Engineer: The target is the HalOD1 output domain-containing protein from Halegenticoccus soli.

Target sequence: MTTEETPRESDPSRYRLRPFELPSEGVYFAVAAAKNCSPLELQPLDVAIDPDALDALFRSDRGAEALRLTFRYCGREVVVSPDEIRVCDRRAAEPEPVDD

Starting nanobody, numbered sequentially like the target: EVQLVESGGGLVQAGGSLGLSCSASGLIVSRSSMGWYRQAPGKQREFVARIYRIGIREYADTVKGRFTISRDNAKNTVYLQMNSLKPEDTAVYYCSSSGRDRRKYWGQGTLVTVSS

In silico complex, binder last:
Amino acid sequence: MTTEETPRESDPSRYRLRPFELPSEGVYFAVAAAKNCSPLELQPLDVAIDPDALDALFRSDRGAEALRLTFRYCGREVVVSPDEIRVCDRRAAEPEPVDD
Amino acid sequence: EVQLVESGGGLVQAGGSLGLSCSASGLIVSRSSMGWYRQAPGKQREFVARIYRIGIREYADTVKGRFTISRDNAKNTVYLQMNSLKPEDTAVYYCSSSGRDRRKYWGQGTLVTVSS
Repeated sequence: MTTEETPRESDPSRYRLRPFELPSEGVYFAVAAAKNCSPLELQPLDVAIDPDALDALFRSDRGAEALRLTFRYCGREVVVSPDEIRVCDRRAAEPEPVDD
Repeated sequence: EVQLVESGGGLVQAGGSLGLSCSASGLIVSRSSMGWYRQAPGKQREFVARIYRIGIREYADTVKGRFTISRDNAKNTVYLQMNSLKPEDTAVYYCSSSGRDRRKYWGQGTLVTVSS
């Protein structure tokens, strides 16, 4: 699976999600990297989204390669796809994503 | 190939404590997300606790402050310490892991009965 556009240099962190990694685990890594902190310092993911539900949506046996899920966590907009997690800081002003 | 074997279940009085163990083979506990789920008779299996590969721990609201998940990487084992047990905690407890291709593996379960 490939993305259709190149990320901006000052834009969101992108975390490559390997097939053997859980999306919920990847969210912790991606958000921690974007905030320059340890994943252990983050609030539990379950305050933002059910981690089992998130992981079930992206099981490798689904074949839904265009699936995208967006939610807010730790003050960031998080976008999960089958092979990538993007983390954006969109809480200031009302930004409009170009590729939405 | 992946096997998860729970142990430590039994009968305990309300207010008591019980420790469960889950021995794993065919996977490396420190490189996997490990969890505990439970199923009471006539109910759906529900999440209890999870420990991610990186050490983050999560708990169901019904057990927070009473249950603790941990692991011993040298023994390739995951534990669930259950304190302040209530009759509502009576269930078969299952160890689980998420392995390659995000497949979930399950143990056979160990029965915990909490008497009033």

Analyst: The structures and every change in binding come from computation, without confirmation by measurement.

Engineer: What does Arg53His/Arg100Met/Arg102Leu do to the binder? Arg53 forms salt bridges with target Glu21 and Glu25, Arg100 grazes target Phe20, and Arg102 hydrogen-bonds to the target backbone at Arg18, Pro19, Glu21 and Phe58.

Analyst: Predicted binding is greatly reduced, and no reliable placement emerges. Losing three positive charges against an acidic target may be responsible, but their effects cannot be separated.

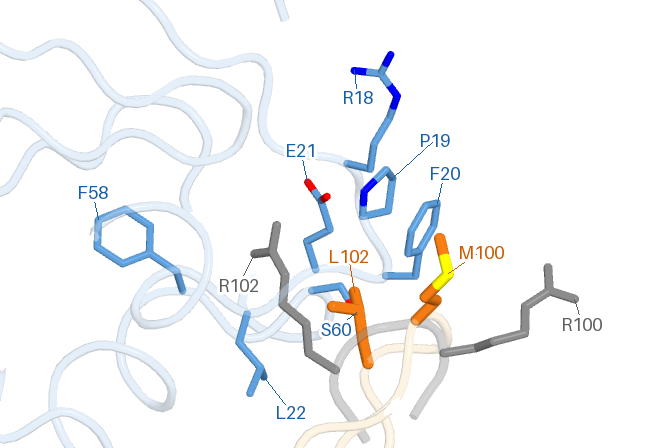
Arg102Leu and Arg100Met overlaid on the earlier pose near target Phe20 and Glu21, with old side chains gray, new ones orange and target residues blue. The close-ups each come from a single predicted structure, whose polar contacts are dashed; some don't hold up in repeat predictions, and the text doesn't count them.

Engineer: What about Ile54Tyr, in CDR2? The isoleucine rests against target Phe29.

Analyst: It is inferior by the score. Tyrosine still meets Phe29, but binder Arg53 stops packing against target Glu25. The larger ring may disturb its neighbor.

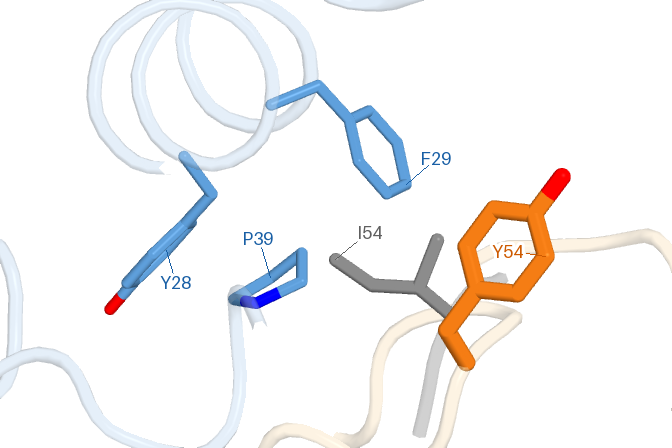
Ile54Tyr beside target Tyr28, Phe29 and Pro39.

Engineer: Arg53Leu/Glu58Met replaces the arginine paired with target Glu21 and Glu25, and a glutamate hydrogen-bonded to target Tyr28.

Analyst: This candidate is far inferior by the score, with no dependable binding geometry. Neither greasy side chain can reproduce those polar bonds, which may explain it.

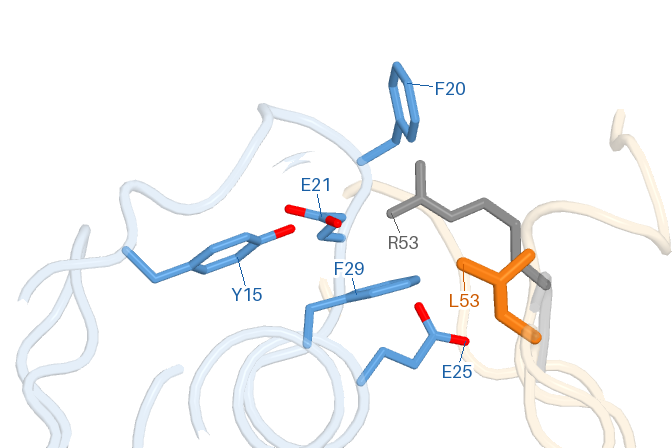
Arg53Leu near target Glu21 and Glu25.

Engineer: And Ser33Pro/Arg102Val? Ser33 in CDR1 just brushes target Leu22, while Arg102 holds the target backbone.

Analyst: Predicted binding is sharply reduced, leaving the binder's position uncertain. Valine's side chain cannot donate hydrogen bonds, and proline may strain the local backbone. Either could matter.

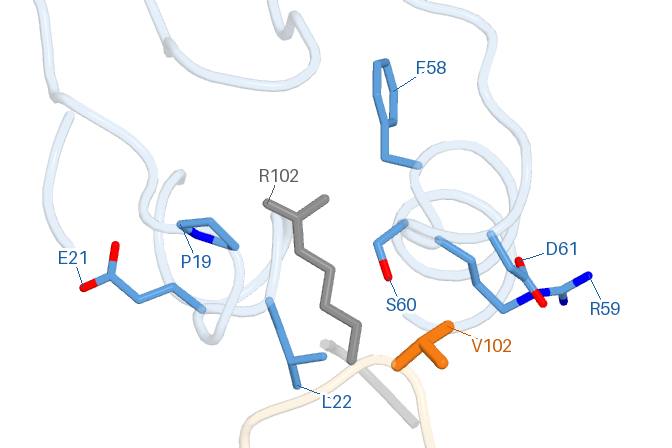
Arg102Val overlaid on the earlier pose near target Pro19, Glu21 and Phe58.

Engineer: How does Gly99Arg fare? This CDR3 glycine has no lasting contact with the target.

Analyst: Predicted binding is improved, making this the best design so far. Arg99 only skims target Phe20 and Leu22, but binder Arg100 gains contacts with target Leu17 and the Arg18 backbone, while binder Arg102 gives up several. The benefit may come from a rearranged loop or the added positive charge.

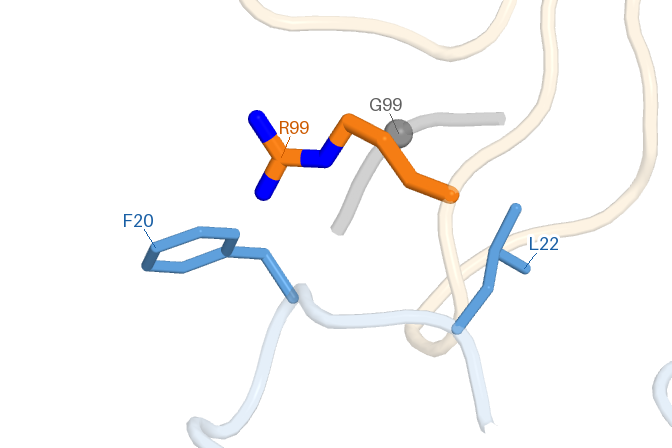
Gly99Arg beside target Phe20 and Leu22.

Engineer: With Arg99 kept, consider Arg50Phe/Tyr52Arg/Asp101Met. Arg50 pairs with target Asp52, Tyr52 lies against target Ser24, Glu25 and Tyr28, and Asp101 against target Pro19 and Phe20.

Analyst: By the score it is far inferior, and no convincing complex forms. Removing both a salt bridge and a well-packed ring is probably costly.

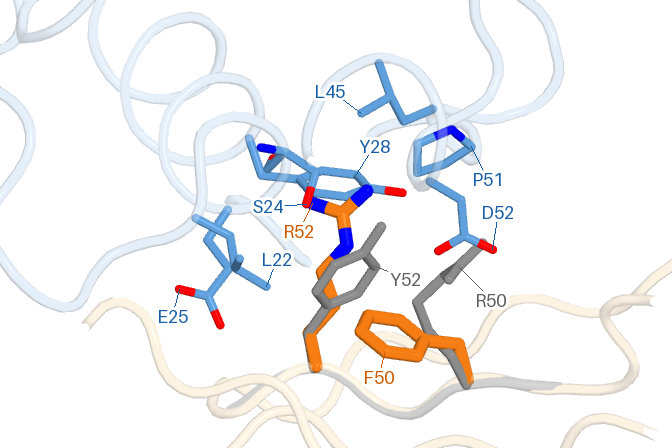
Tyr52Arg and Arg50Phe overlaid on the earlier pose near target Tyr28 and Asp52.

Engineer: What of Arg50Tyr/Arg53Ile? These arginines pair with target Asp52 and with target Glu21 and Glu25, respectively.

Analyst: Predicted binding is again greatly reduced, with no trustworthy placement. Two acidic patches lose a positive partner at once, a plausible cause, though neither replacement is isolated.

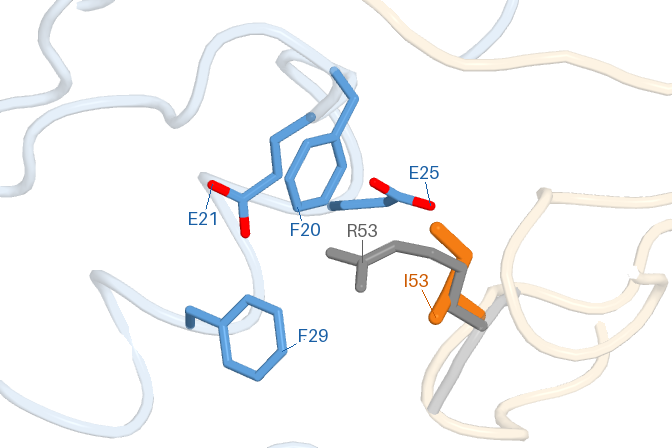
Arg53Ile overlaid on the earlier pose near target Glu21 and Glu25.

Engineer: Then Ser33Lys/Lys104Arg? Ser33 lightly touches target Leu22 and Glu25, and Lys104 forms a salt bridge with target Asp52.

Analyst: It is superior by the score and becomes the best design so far. Lys33 packs against target Leu22 and bridges to target Asp52 and Asp55, while Arg104 keeps the existing bridge. Extra positive charge at this acidic patch likely outweighs some packing lost elsewhere, but the credit belongs to the pair.

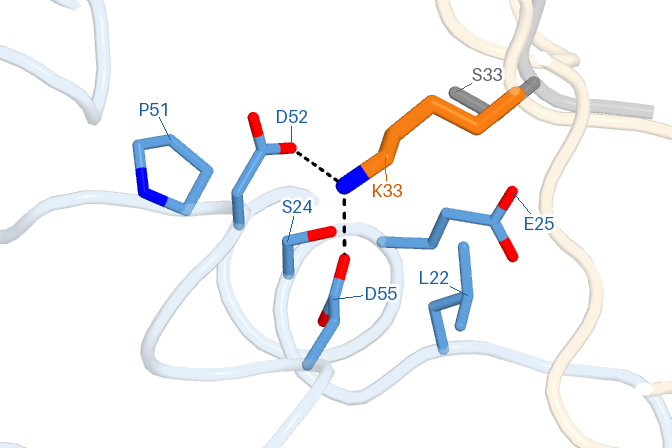
Ser33Lys near target Leu22, Asp52 and Asp55.

Engineer: Keeping both, what does Glu58Val/Tyr59Phe/Arg104Gly do? Glu58 hydrogen-bonds to target Tyr28 and the Leu45 backbone, though it sits near the like-charged Asp46. Tyr59 grazes that aspartate, and Arg104 pairs with target Asp52.

Analyst: Predicted binding is reduced. Val58 packs against target Pro44, while Phe59 and Gly104 make no stable contact. The lost polar bonds may cost more than relieving the repulsion gains.

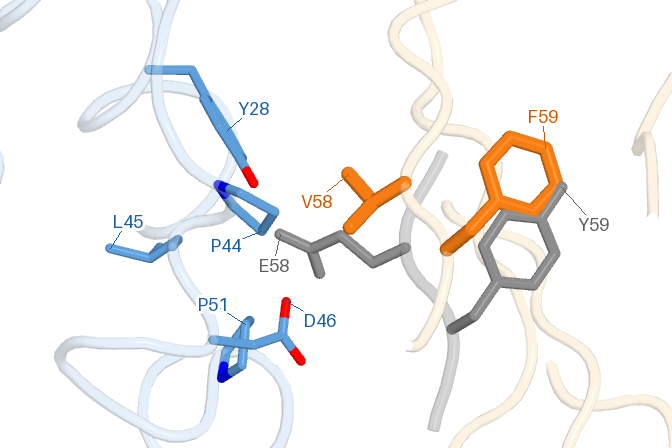
Glu58Val and Tyr59Phe near target Tyr28, Pro44 and Asp46.

Engineer: What if Arg104Leu alone removes that bridge to target Asp52?

Analyst: Predicted binding is essentially unchanged, so the best design so far keeps arginine. Leu104 merely brushes target Arg59. The bridge seems dispensable, perhaps because binder Lys33 and Arg50 already serve Asp52.

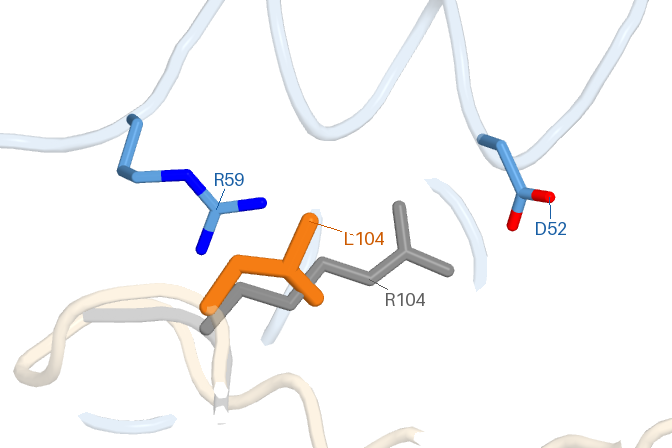
Arg104Leu near target Asp52 and Arg59.

Engineer: How about Tyr52Phe/Arg53His? Tyr52 rests on target Ser24 and Tyr28, and Arg53 contacts target Phe20 besides bridging to Glu21 and Glu25.

Analyst: That candidate is inferior by the score. Phe52 keeps target Tyr28 but trades Ser24 for Pro51. His53 packs against target Glu25, with a backbone hydrogen bond but no salt bridges. The missing hydroxyl or the lost charge could be responsible.

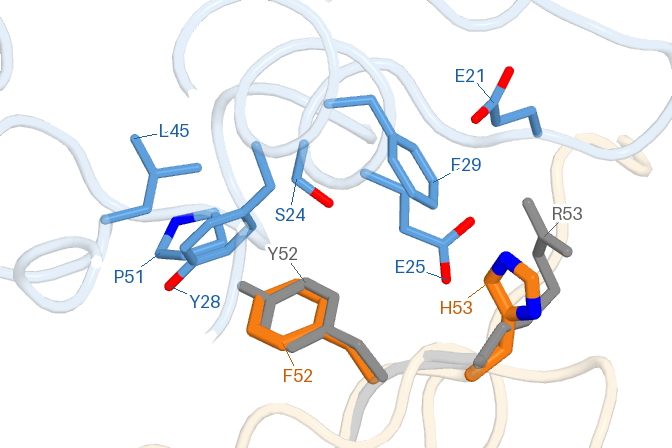
Tyr52Phe and Arg53His near target Ser24, Glu25 and Tyr28.

Engineer: Arg53Thr/Asp101Gly replaces that same bridging arginine, along with an aspartate lying against target Phe20.

Analyst: The two designs are about level by the score, so neither replacement is kept. Thr53 hydrogen-bonds to target Glu25 through both backbone and side chain, and Gly101 grazes target Ser60. A small polar residue may compensate for the salt bridges, so position 53 apparently need not be charged.

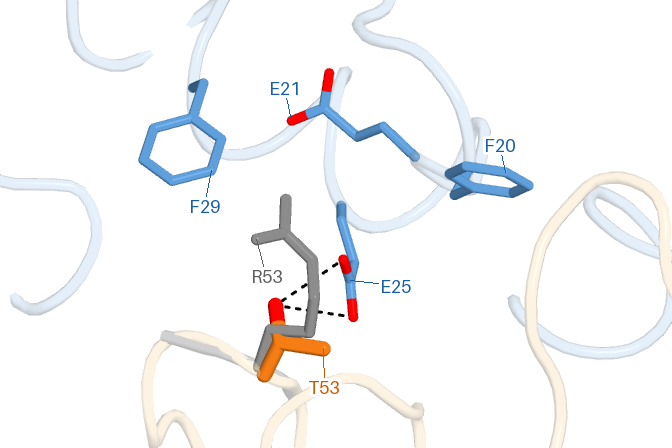
Arg53Thr near target Glu21 and Glu25.

Engineer: What happens with Ile56Tyr/Arg100Glu? Ile56 sits against target Tyr28 and Pro39. Arg100 now lies along target Phe20, Glu21 and Leu22, hydrogen-bonds to the backbone of Phe20, Phe58 and Pro82, and pairs with Asp83.

Analyst: Predicted binding is reduced by a wide margin. Glu100 retains only packing against target Phe20, and Tyr56 trades target Tyr28 for Leu40. Reversing the charge amid acidic residues probably hurts, and the bulkier ring may too.

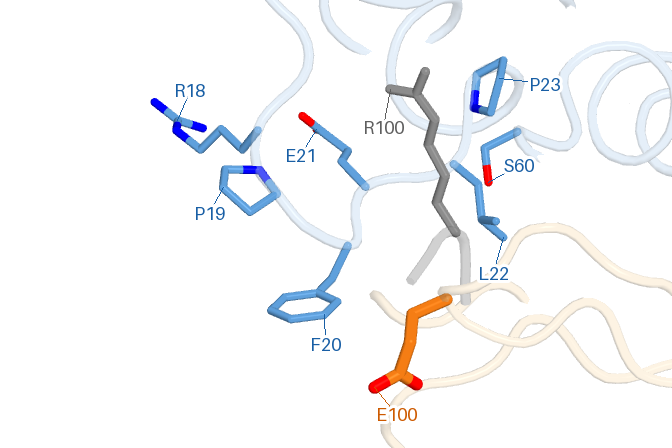
Arg100Glu near target Phe20, Glu21 and Leu22.

Engineer: And Arg102Leu by itself? At this stage Arg102 has no persistent target contact.

Analyst: It is far inferior by the score. The binder docks differently, with Leu102 against target Tyr28. The arginine's contacts do not explain this; its charge or its influence on the loop may matter.

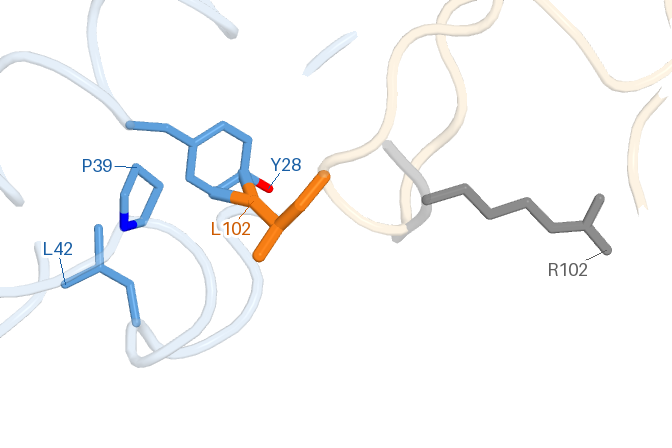
Arg102Leu near target Tyr28, Pro39 and Leu42, with the old binder overlaid on the candidate's pose.

Engineer: What about Ile56Phe/Glu58Asp? Ile56 touches target Tyr28 and Pro39, and Glu58 bonds to target Tyr28 and the Leu45 backbone.

Analyst: Predicted binding is heavily reduced. Phe56 contacts target Phe29, Pro39 and Leu40 but leaves Tyr28. The shorter Asp58 keeps the bond to Tyr28 and loses the one to Leu45. Too much bulk at 56 or too little reach at 58 could explain it.

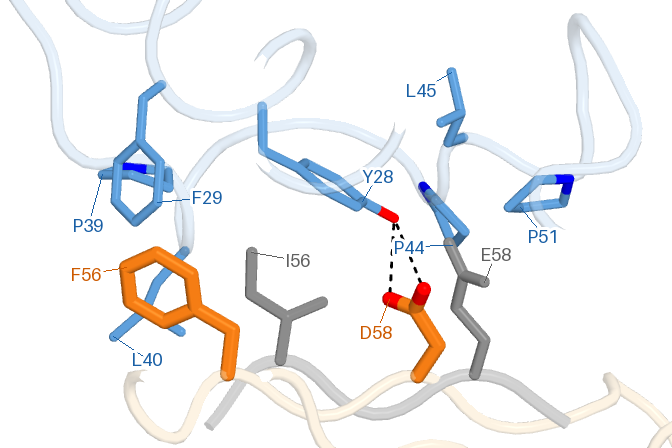
Ile56Phe and Glu58Asp near target Tyr28, Pro39 and Leu45.

Engineer: And Arg31Glu/Arg53Thr/Ile56Val? Arg31 makes no steady contact, Arg53 bridges to target Glu21 and Glu25, and Ile56 meets target Tyr28 and Pro39.

Analyst: Predicted binding is improved, and all three are kept. Glu31 stays clear of the target, Thr53 again hydrogen-bonds to target Glu25, and Val56 touches target Tyr28, Pro39 and Leu40. Binder Tyr52, Ile54 and Glu58 also gain packing. Smaller side chains may let CDR2 settle more snugly, though no single replacement can claim the gain.

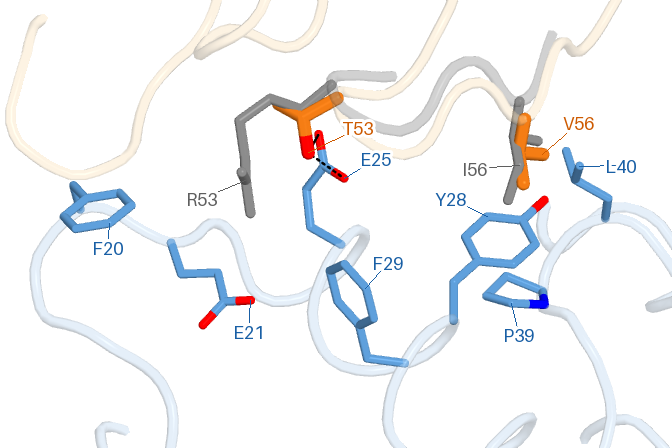
Arg53Thr and Ile56Val near target Glu25, Tyr28, Pro39 and Leu40.

Engineer: Which design is best overall?

Analyst: That last candidate, which is far superior to the start by the score and has a confidently predicted interface. It carries Arg31Glu/Ser33Lys/Arg53Thr/Ile56Val/Gly99Arg/Lys104Arg.

Final sequence: EVQLVESGGGLVQAGGSLGLSCSASGLIVSESKMGWYRQAPGKQREFVARIYTIGVREYADTVKGRFTISRDNAKNTVYLQMNSLKPEDTAVYYCSSSRRDRRRYWGQGTLVTVSS

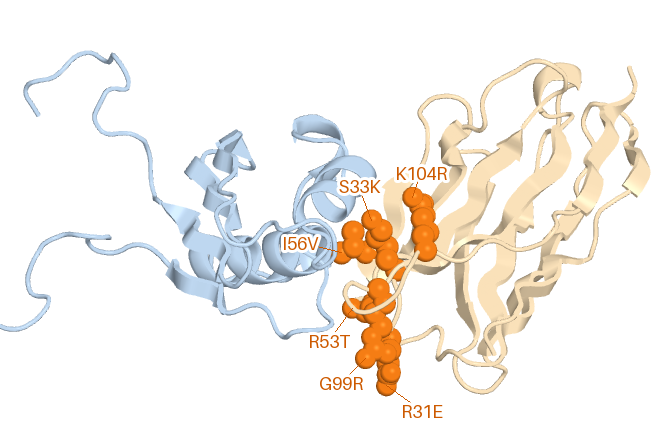
The whole final complex, with the target pale blue, the binder pale orange and side chains that differ from the start as orange spheres.

Engineer: What does this target want from a binder?

Analyst: The predictions favor positive side chains at binder 33 and 50, facing target Asp52 and Asp55, with framework Tyr37 adding a hydrogen bond to Asp52. Position 104 is more tolerant. In CDR3, they favor arginines at 99 and 100 along the target's Phe20 loop, and at 102 despite its lack of steady contact.

In CDR2, they favor tyrosine at 52, a hydrogen-bond partner such as threonine at 53 for target Glu25, and compact aliphatic residues at 54 and 56 against target Tyr28, Phe29, Pro39 and Leu40. Glutamate at 58 reaches both target Tyr28 and the Leu45 backbone.

They disfavor aromatic rings at binder 54 or 56, hydrophobic replacements for the charges at 50, 53, 58 or 102, and an acid at 100. Of these warnings, only Ile54Tyr and Arg102Leu rest on single replacements; the others are inferred from combinations.